The target is a histidine phosphatase family protein from Rhodospirillales.

Target sequence: MLTATEFYFLRHGETDWNLQGRAQGQTDVPLNDRGRAQARAAQSLTKHLPITRICSSPLSRALETAEILQEALGCSLEVIEELRECSWGVCEGGSKGDWFQDWKSSLSNPVGAEPYEAFLKRALQGLNKALTYPGPVLIVAHGGVYWSVQKHAALGAEFDLPNTVPVRHEPPREGFPWWQASELDGYPRECNGIEQ

Starting nanobody, numbered sequentially along the chain: QVQLVESGGGLVQAGGSLRLSCAASGIISRINARGWYRQAPGKERELVAGILVKGDSPYYADSVKGRFTISRDNAKNTVYLQMNSLKPEDTAVYYCAAIQNRLNLKFYWGQGTQVTVSS

Modelled complex:
Amino acid sequence: MLTATEFYFLRHGETDWNLQGRAQGQTDVPLNDRGRAQARAAQSLTKHLPITRICSSPLSRALETAEILQEALGCSLEVIEELRECSWGVCEGGSKGDWFQDWKSSLSNPVGAEPYEAFLKRALQGLNKALTYPGPVLIVAHGGVYWSVQKHAALGAEFDLPNTVPVRHEPPREGFPWWQASELDGYPRECNGIEQ
Amino acid sequence: QVQLVESGGGLVQAGGSLRLSCAASGIISRINARGWYRQAPGKERELVAGILVKGDSPYYADSVKGRFTISRDNAKNTVYLQMNSLKPEDTAVYYCAAIQNRLNLKFYWGQGTQVTVSS
């Protein structure tokens, strides 16, 4: 069960393998130049939030993103091993073809990969470890780790998390017994300048 | 947009039962929860029962636990409220709701159906 406290989540900046459509998993692919620029732009979105701790995956694409955000936030950064992306074993470095859909449906498991449900459980352990710190915490991690948030907060699986857009998560509360997630970007979600 | 149509309200004696239905239509892909709210005269609208579109843990207000049951039929995009052991305090207009709980929080409401419980 996901710890019922307010937190922020941010997917690491772009890597060349994101651009190439290659499965990264636990391969330590670094940010590309655009990914670093994305992280610097995200400073303006995050520096005004009441974030008191950053918790990051140890993979360099997430850790460097977190370190860039830390420059503007000025709070402590913790590394949490369980926040690593899923291992996809022998399929890392290749495209996300038919094997990926079979894996996500638990129909097959590439050699050396974490089974999908086991990964979601391990990611939940990392999320809950992050949420033991006094918050609100900013969690910097991966698309797959966010699937565990989506599952355990019942946010649905149809939402693709963009790189470096912070997402605020509010727990169940009096009068609203569900989680609520809000994307925090510098552009209006509604087109043509309509204010929220 | 999302349209909601309630049915099943009416007049019933204390101790009786009613079953409310709420059919949803329109663009429902972003709806993550469905609920029944009620509003008595001079009071604020309150959540009575809620259910996730995907998942099995319904919510009930303390005042209705053990008497009301929410259920869903996702193939028909319909939620139901079975109300048993009705009390005069349950008298209210009952509204079904569809809730988008991510991106921009949004509530969609039905027109409401009157439930009147006589002593």
């Amino acid at each position: 069960m996901l710890t019922a406290t307010e937190f922020y989540f941010l997917r690491h900046g772009e890597t060349d393998w994101n651009l190439q459509g290659r499965a990264q998993g636990q391969t330590d692919v670094p940010l590309n130049d655009r990914g670093r620029a994305q992280a610097r732009a995200a400073q303006s979105l995050t520096k005004h939030l009441p974030i008191t701790r950053i918790c990051s995956s140890p993979l360099s694409r997430a850790l460097e993103t977190a370190e860039i955000l830390q420059e503007a936030l000025g709070c402590s950064l913790e590394v949490i091993e369980e926040l690593r992306e899923c291992s996809w074993g022998v399929c890392e470095g290749g495209s996300k073809g038919d094997w990926f859909q079979d894996w996500k449906s638990s129909l097959s498991n590439p050699v050396g990969a974490e089974p999908y449900e086991a990964f979601l459980k391990r990611a939940l352990q990392g999320l809950n470890k992050a949420l033991t710190y006094p918050g609100p915490v900013l969690i910097v991690a991966h698309g797959g780790v966010y699937w565990s948030v989506q599952k355990h907060a019942a946010l649905g699986a149809e939402f693709d998390l963009p790189n470096t857009v912070p997402v605020r998560h509010e727990p169940p509360r009096e009068g609203f017994p569900w989680w609520q997630a809000s994307e925090l970007d510098g552009y209006p979600r509604e087109c043509n300048g309509i204010e929220q | 947009q999302v349209q909601l149509v309630e049915s099943g309200g009416g007049l019933v004696q204390a101790g009786g039962s009613l079953r409310l239905s709420c059919a949803a239509s329109g663009i429902i892909s972003r709806i993550n929860a469905r609920g029944w709210y009620r509003q008595a005269p001079g009071k604020e609208r309150e959540l009575v029962a809620g259910i996730l579109v995907k998942g099995d843990s319904p919510y009930y207000a303390d005042s209705v636990k053990g008497r009301f049951t929410i259920s869903r039929d996702n193939a028909k995009n319909t939620v139901y409220l079975q109300m048993n052991s009705l009390k005069p305090e349950d008298t209210a207009v009952y509204y079904c709701a569809a809730i988008q709980n991510r991106l921009n929080l949004k509530f969609y409401w039905g027109q409401g159906t009157q439930v009147t419980v006589s002593s």

Every structure and binding outcome here is a prediction, with no measurement behind it.

What does the substitution N101M do in the binder's CDR3? Computed binding goes down. Asparagine lies against target F176 and hydrogen-bonds to the W179 backbone. Methionine keeps F176 and the main-chain pairing with target A181, but trades the W179 bond for contact with W178, apparently a poor exchange.

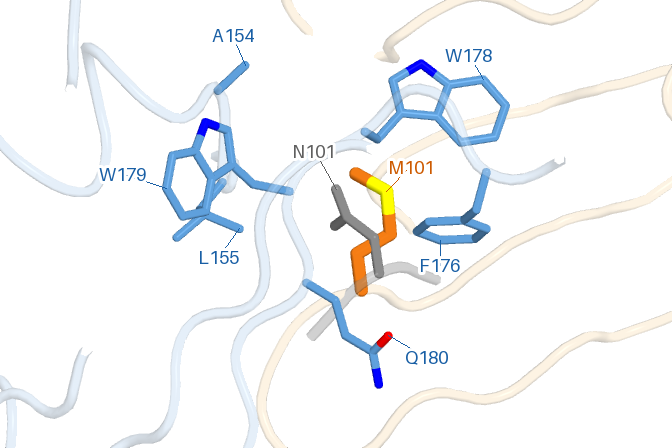
N101M beside target A154, L155, F176 and W178 to Q180, with the old side chain gray, the new one orange and the target blue. In every panel, a dashed line is a polar contact in that particular model; the discussion ignores those that don't recur across predictions.

How does N32G fare in CDR1? It brings a predicted loss. Asparagine hydrogen-bonds to the backbone of target L155, whereas glycine only grazes A154 and G156. Binder N101 gains a bond to the target's A154 backbone, which seems not to compensate.

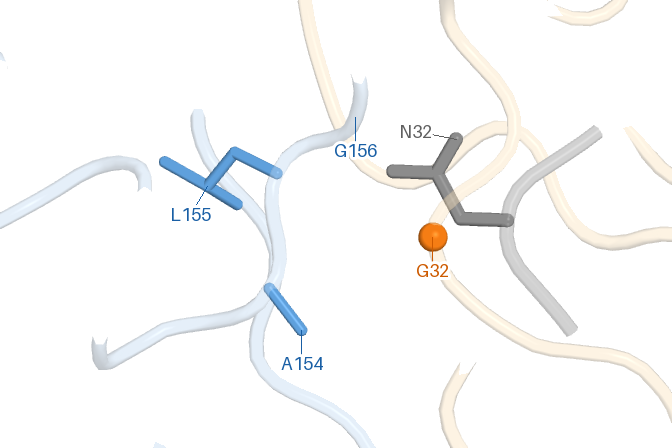
N32G with target A154, L155 and G156.

What about L105G in CDR3? Predicted affinity is far lower. Leucine rests against target F176 and Q180, and the glycine variant cannot be placed reliably on the target. Lost nonpolar contact and a looser loop are both plausible causes.

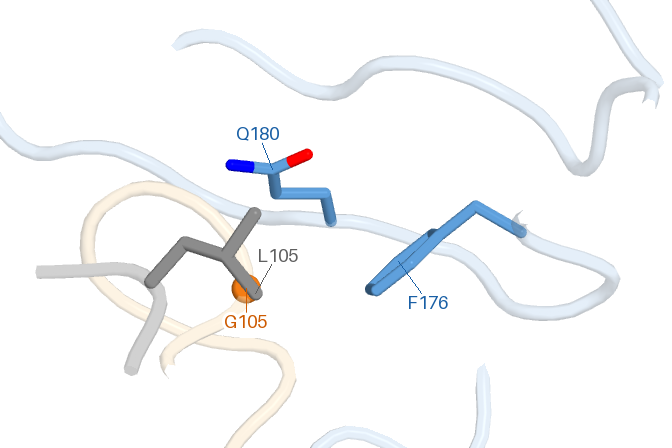
L105G with target F176 and Q180.

Suppose a trial changes CDR1 and CDR3 together, with S29A/L103E? The predicted effect is negative, and the binder sits differently. Leucine touches target F159 and E183 and pairs with the A181 backbone, while glutamate merely brushes R173. Alanine loses serine's faint contact with target E158. Position 103 is the likelier cause, though neither substitution is tested alone.

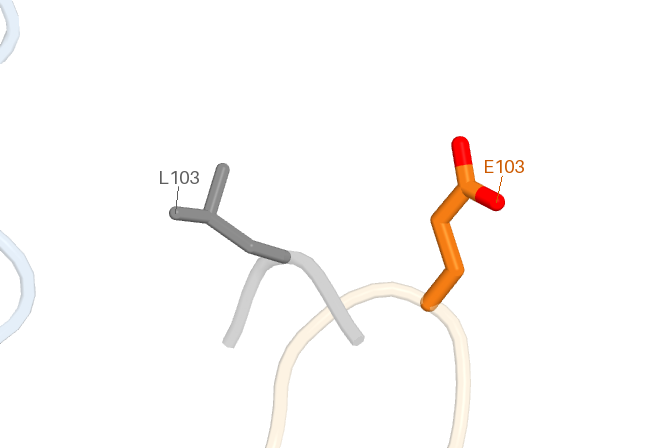
L103E, with the old binder laid onto the new pose.

What happens with G50S/L103I, in CDR2 and CDR3? Computed binding goes down sharply, and no dependable pose emerges. Serine adds a side chain close to target W178, and isoleucine moves a branch next to the backbone that pairs with target A181. Either could disturb the fit.

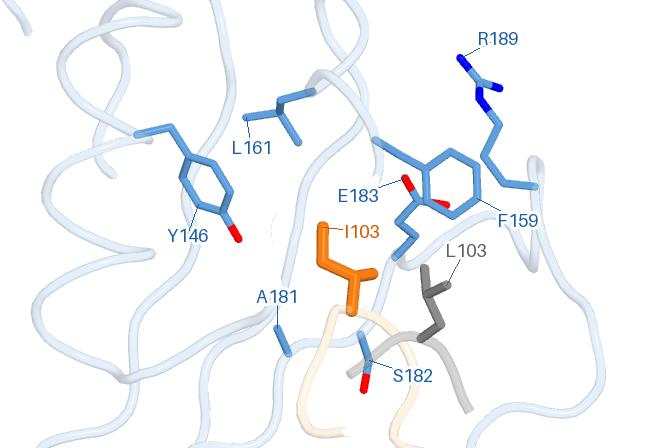
L103I with target Y146, F159, L161, A181 to E183 and R189.

And R102Y, in CDR3? Predicted affinity is higher, and this becomes the running best. Arginine leans on target F159. Tyrosine keeps that contact, adds L155 and A181, and hydrogen-bonds to E183, while binder N101 gains a bond to the target's A154 backbone. A ring with a hydroxyl tip seems to suit a nonpolar patch edged by an acid.

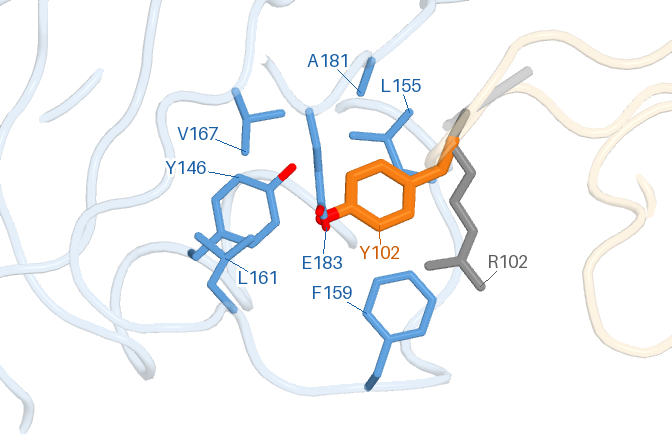
R102Y with target Y146, L155, F159, L161, V167, A181 and E183.

With Y102 in place, what does A33V/N104V do, in CDR1 and CDR3? It gives a predicted gain, and both valines are carried forward. Position 33 still meets target W178, and 104 still only skims A181. Binder I99 loses contact with target W178, and binder N101 its bond to A154. The contacts do not explain the gain, and neither valine can take the credit alone.

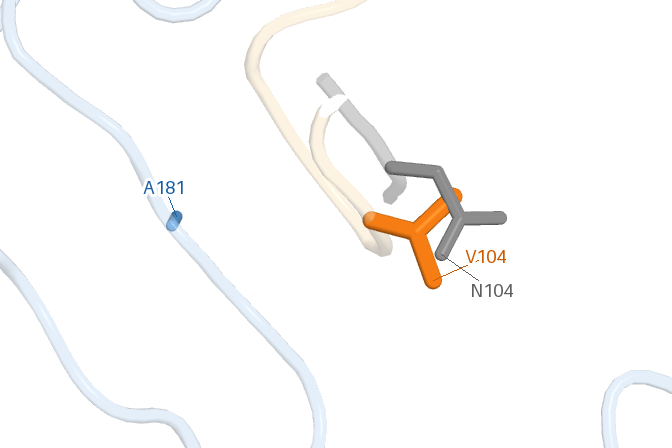
N104V with target A181.

Where does L103I/L105E, both in CDR3, take the design? Computed binding goes down. Isoleucine keeps the backbone pairing with target A181 but loses both packing and backbone bonding with E183. Glutamate keeps target Q180 and forms a salt bridge with R173, but leaves F176. That bridge and a new bond from binder N101 to target Q180 apparently do not repay the combined losses.

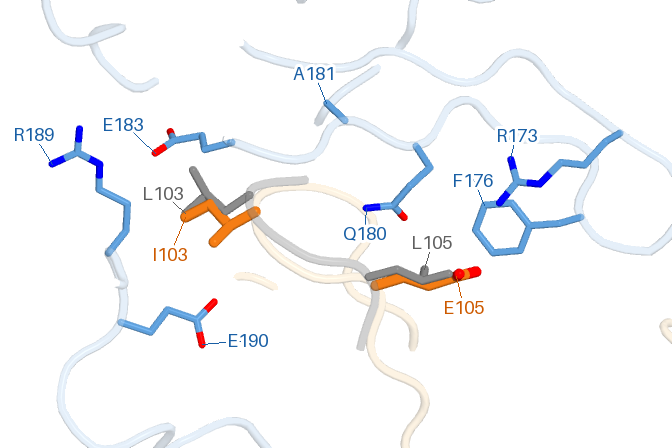
L103I/L105E with target R173, F176, Q180, A181, E183, R189 and E190.

What if N32F/G50W puts aromatic rings in CDR1 and CDR2? The predicted loss is large, and the variant has no trustworthy placement. Phenylalanine cannot make the side-chain bond that N32 now offers to the target's A154 backbone, and tryptophan may crowd target W178. Their shares cannot be separated.

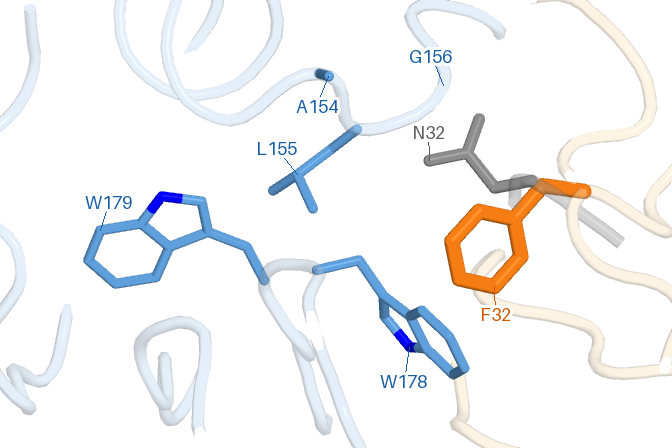
N32F with target A154 to G156, W178 and W179.

How does N101I fare in CDR3? Computed binding goes up, and I101 joins the running best. Isoleucine gives up the hydrogen bond to target W179 but nestles against L155, F176 and W179, keeping the A181 backbone pairing. Binder Y102 gains contact with target Y146 and L155, and the bond from binder N32 shifts from target A154 to L155. Since methionine is also nonpolar, shape probably matters here as well as hydrophobicity, although the two are tried in different backgrounds.

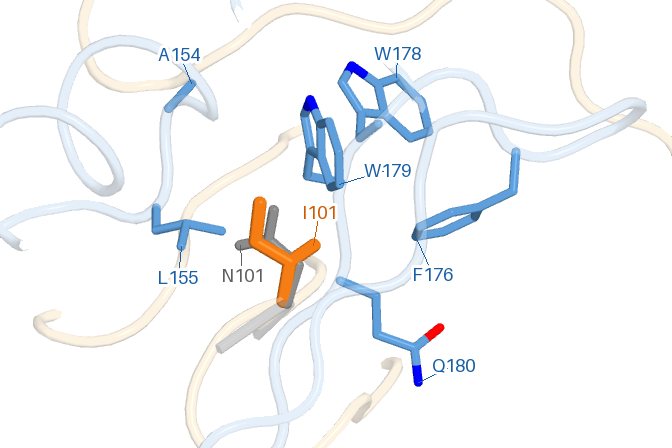
N101I with target A154, L155, F176 and W178 to Q180.

What about its neighbor, with Q100H? The predicted effect is negative. Neither glutamine nor histidine holds a lasting contact with the target, so the contacts leave this result unexplained.

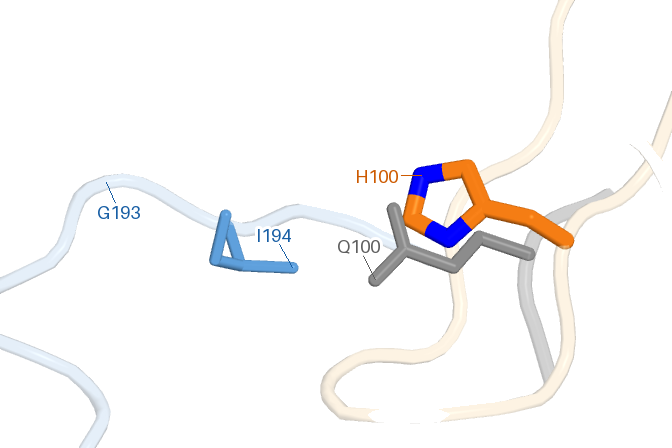
Q100H with target G193 and I194.

What comes of K54V/P58I in CDR2? Predicted affinity is about the same, and the running best stands. Neither position engages the target consistently before or after, so the new nonpolar side chains presumably have nothing to bury against.

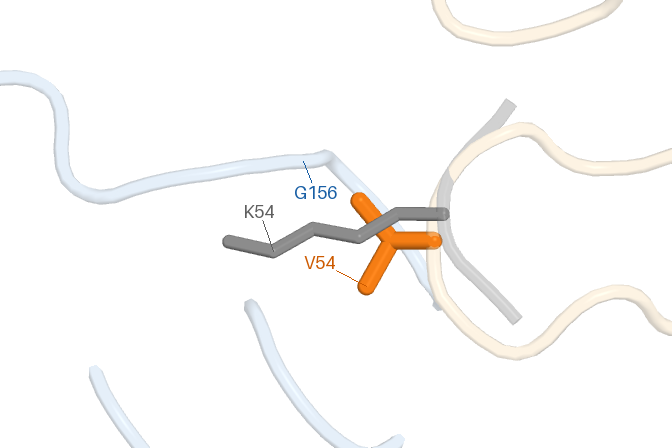
K54V with target G156.

And I51V, in the same loop? Computed binding is essentially unchanged, so isoleucine stays. Both residues make only glancing contact with target W178, which suggests that the extra carbon matters little.

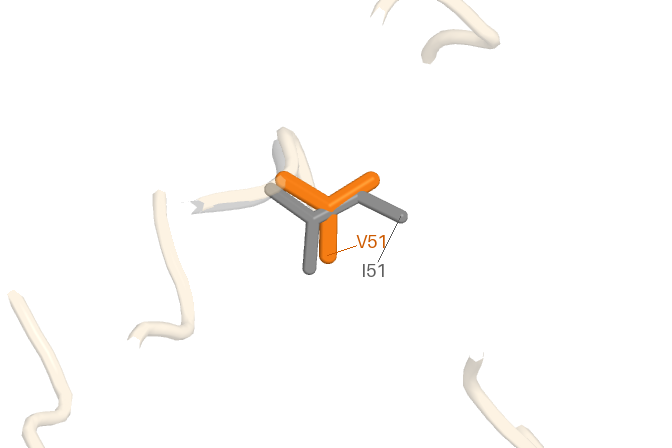
I51V in the binder.

What does G50T do, one position earlier? Predicted affinity is far lower. Threonine presses on target W178, which glycine hardly reaches. Binder L47 and L52 lose that ring while I99, I101 and F107 pick it up, and I99 lets go of target F176. Glycine probably leaves the room W178 needs, a reading consistent with the large predicted losses in the paired trials containing G50S and G50W.

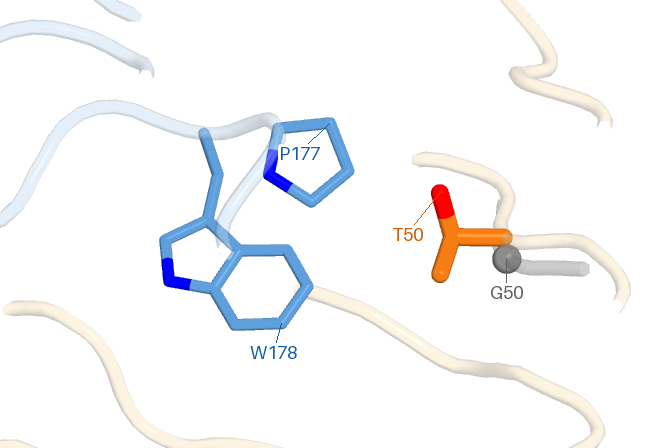
G50T with target P177 and W178.

How does a larger ring fare, with Y59W in CDR2? The predicted effect is about neutral, and tyrosine is retained. Either ring lies against target P177, and the larger one finds no additional partner.

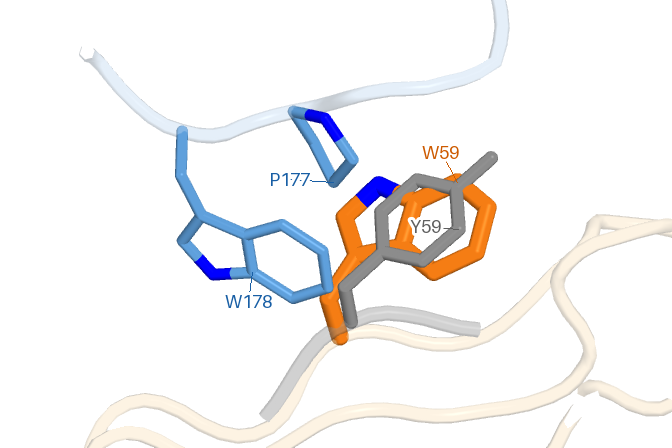
Y59W with target P177 and W178.

What follows from Y59R/I101Y, in CDR2 and CDR3? The result is a predicted loss. Arginine still touches target P177. Tyrosine keeps isoleucine's contacts and adds target W178 and a bond to the A154 backbone, while binder L103 gains target F159. But binder L52 loses W178, and binder Y102 gives up target E183 for a bond to Q150. The bulkier residue at 101 may unsettle its neighbors, though Y59R could also contribute.

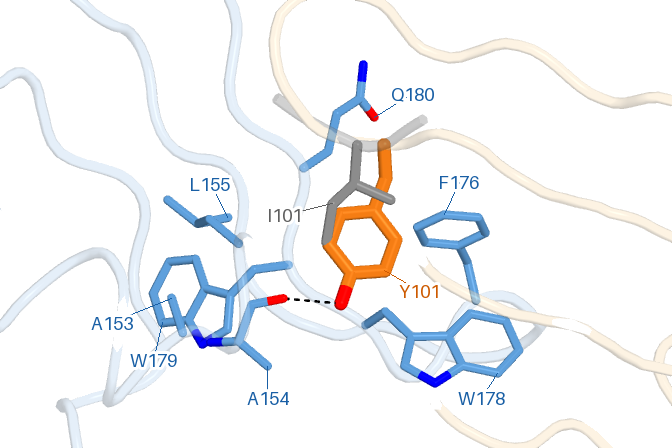
I101Y with target A153 to L155, F176 and W178 to Q180.

What about V33D/F107Y, in CDR1 and CDR3? Computed binding goes down steeply, leaving no reliable pose. In the running best, valine meets target W178 and phenylalanine meets F176. Burying a charge against tryptophan is probably costly, but the added hydroxyl at 107 cannot be cleared of blame.

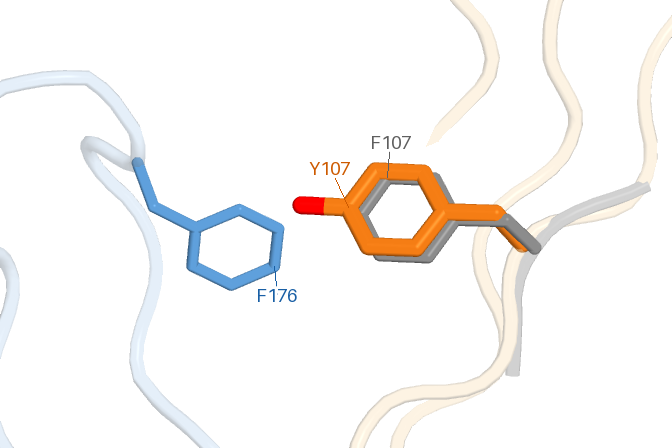
F107Y with target F176, the variant laid onto the earlier design's pose.

And if L52I moves a side-chain branch in CDR2? Predicted affinity holds about level, and leucine stays. Both isomers contact target A154 and W178, so this spot appears to accept either shape.

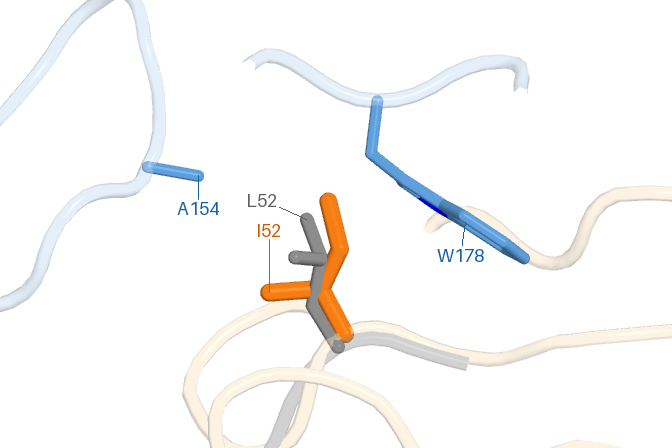
L52I with target A154 and W178.

The best design overall carries A33V/N101I/R102Y/N104V. Its predicted affinity is far higher than that of the starting design, and its interface is modelled with confidence.

Final sequence: QVQLVESGGGLVQAGGSLRLSCAASGIISRINVRGWYRQAPGKERELVAGILVKGDSPYYADSVKGRFTISRDNAKNTVYLQMNSLKPEDTAVYYCAAIQIYLVLKFYWGQGTQVTVSS

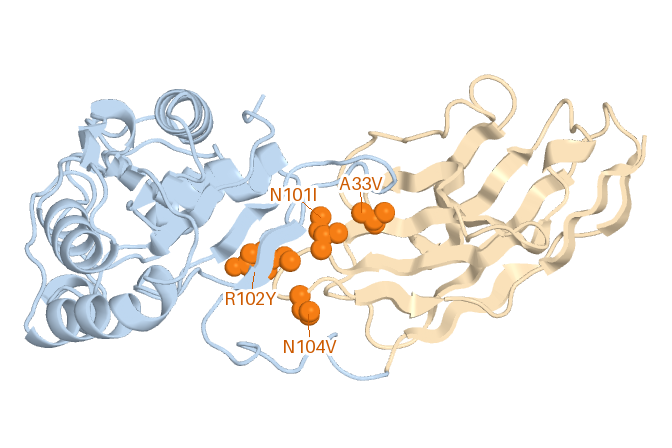
The final complex, with the target pale blue, the binder pale orange and side chains that differ from the start as orange spheres.

What, then, does this target want from a binder? The predictions favor nonpolar cover for its F176, P177 and W178 loop. Binder I99, I101, L105 and F107 surround F176, binder V33, L47 and L52 meet W178, and L47 and an aromatic residue at 59 cover P177. They also favor a CDR3 whose backbone pairs with target A181 through positions 101 and 103, with isoleucine at 101, leucine at 103 and a tyrosine between them that reaches target L155 and bonds to E183. On the binder, asparagine is preferred at 32 for its bond to the target backbone, glycine at 50 probably for the space it leaves, and glutamine over histidine at 100 for no evident reason.

The predictions argue against adding a side chain at binder position 50 or removing those at 32 and 105. Less certainly, since the evidence comes from paired substitutions, they disfavor acids at 33, 103 and 105 and a bulky ring at 101. An added contact is no guarantee of a predicted gain, especially when existing packing is displaced.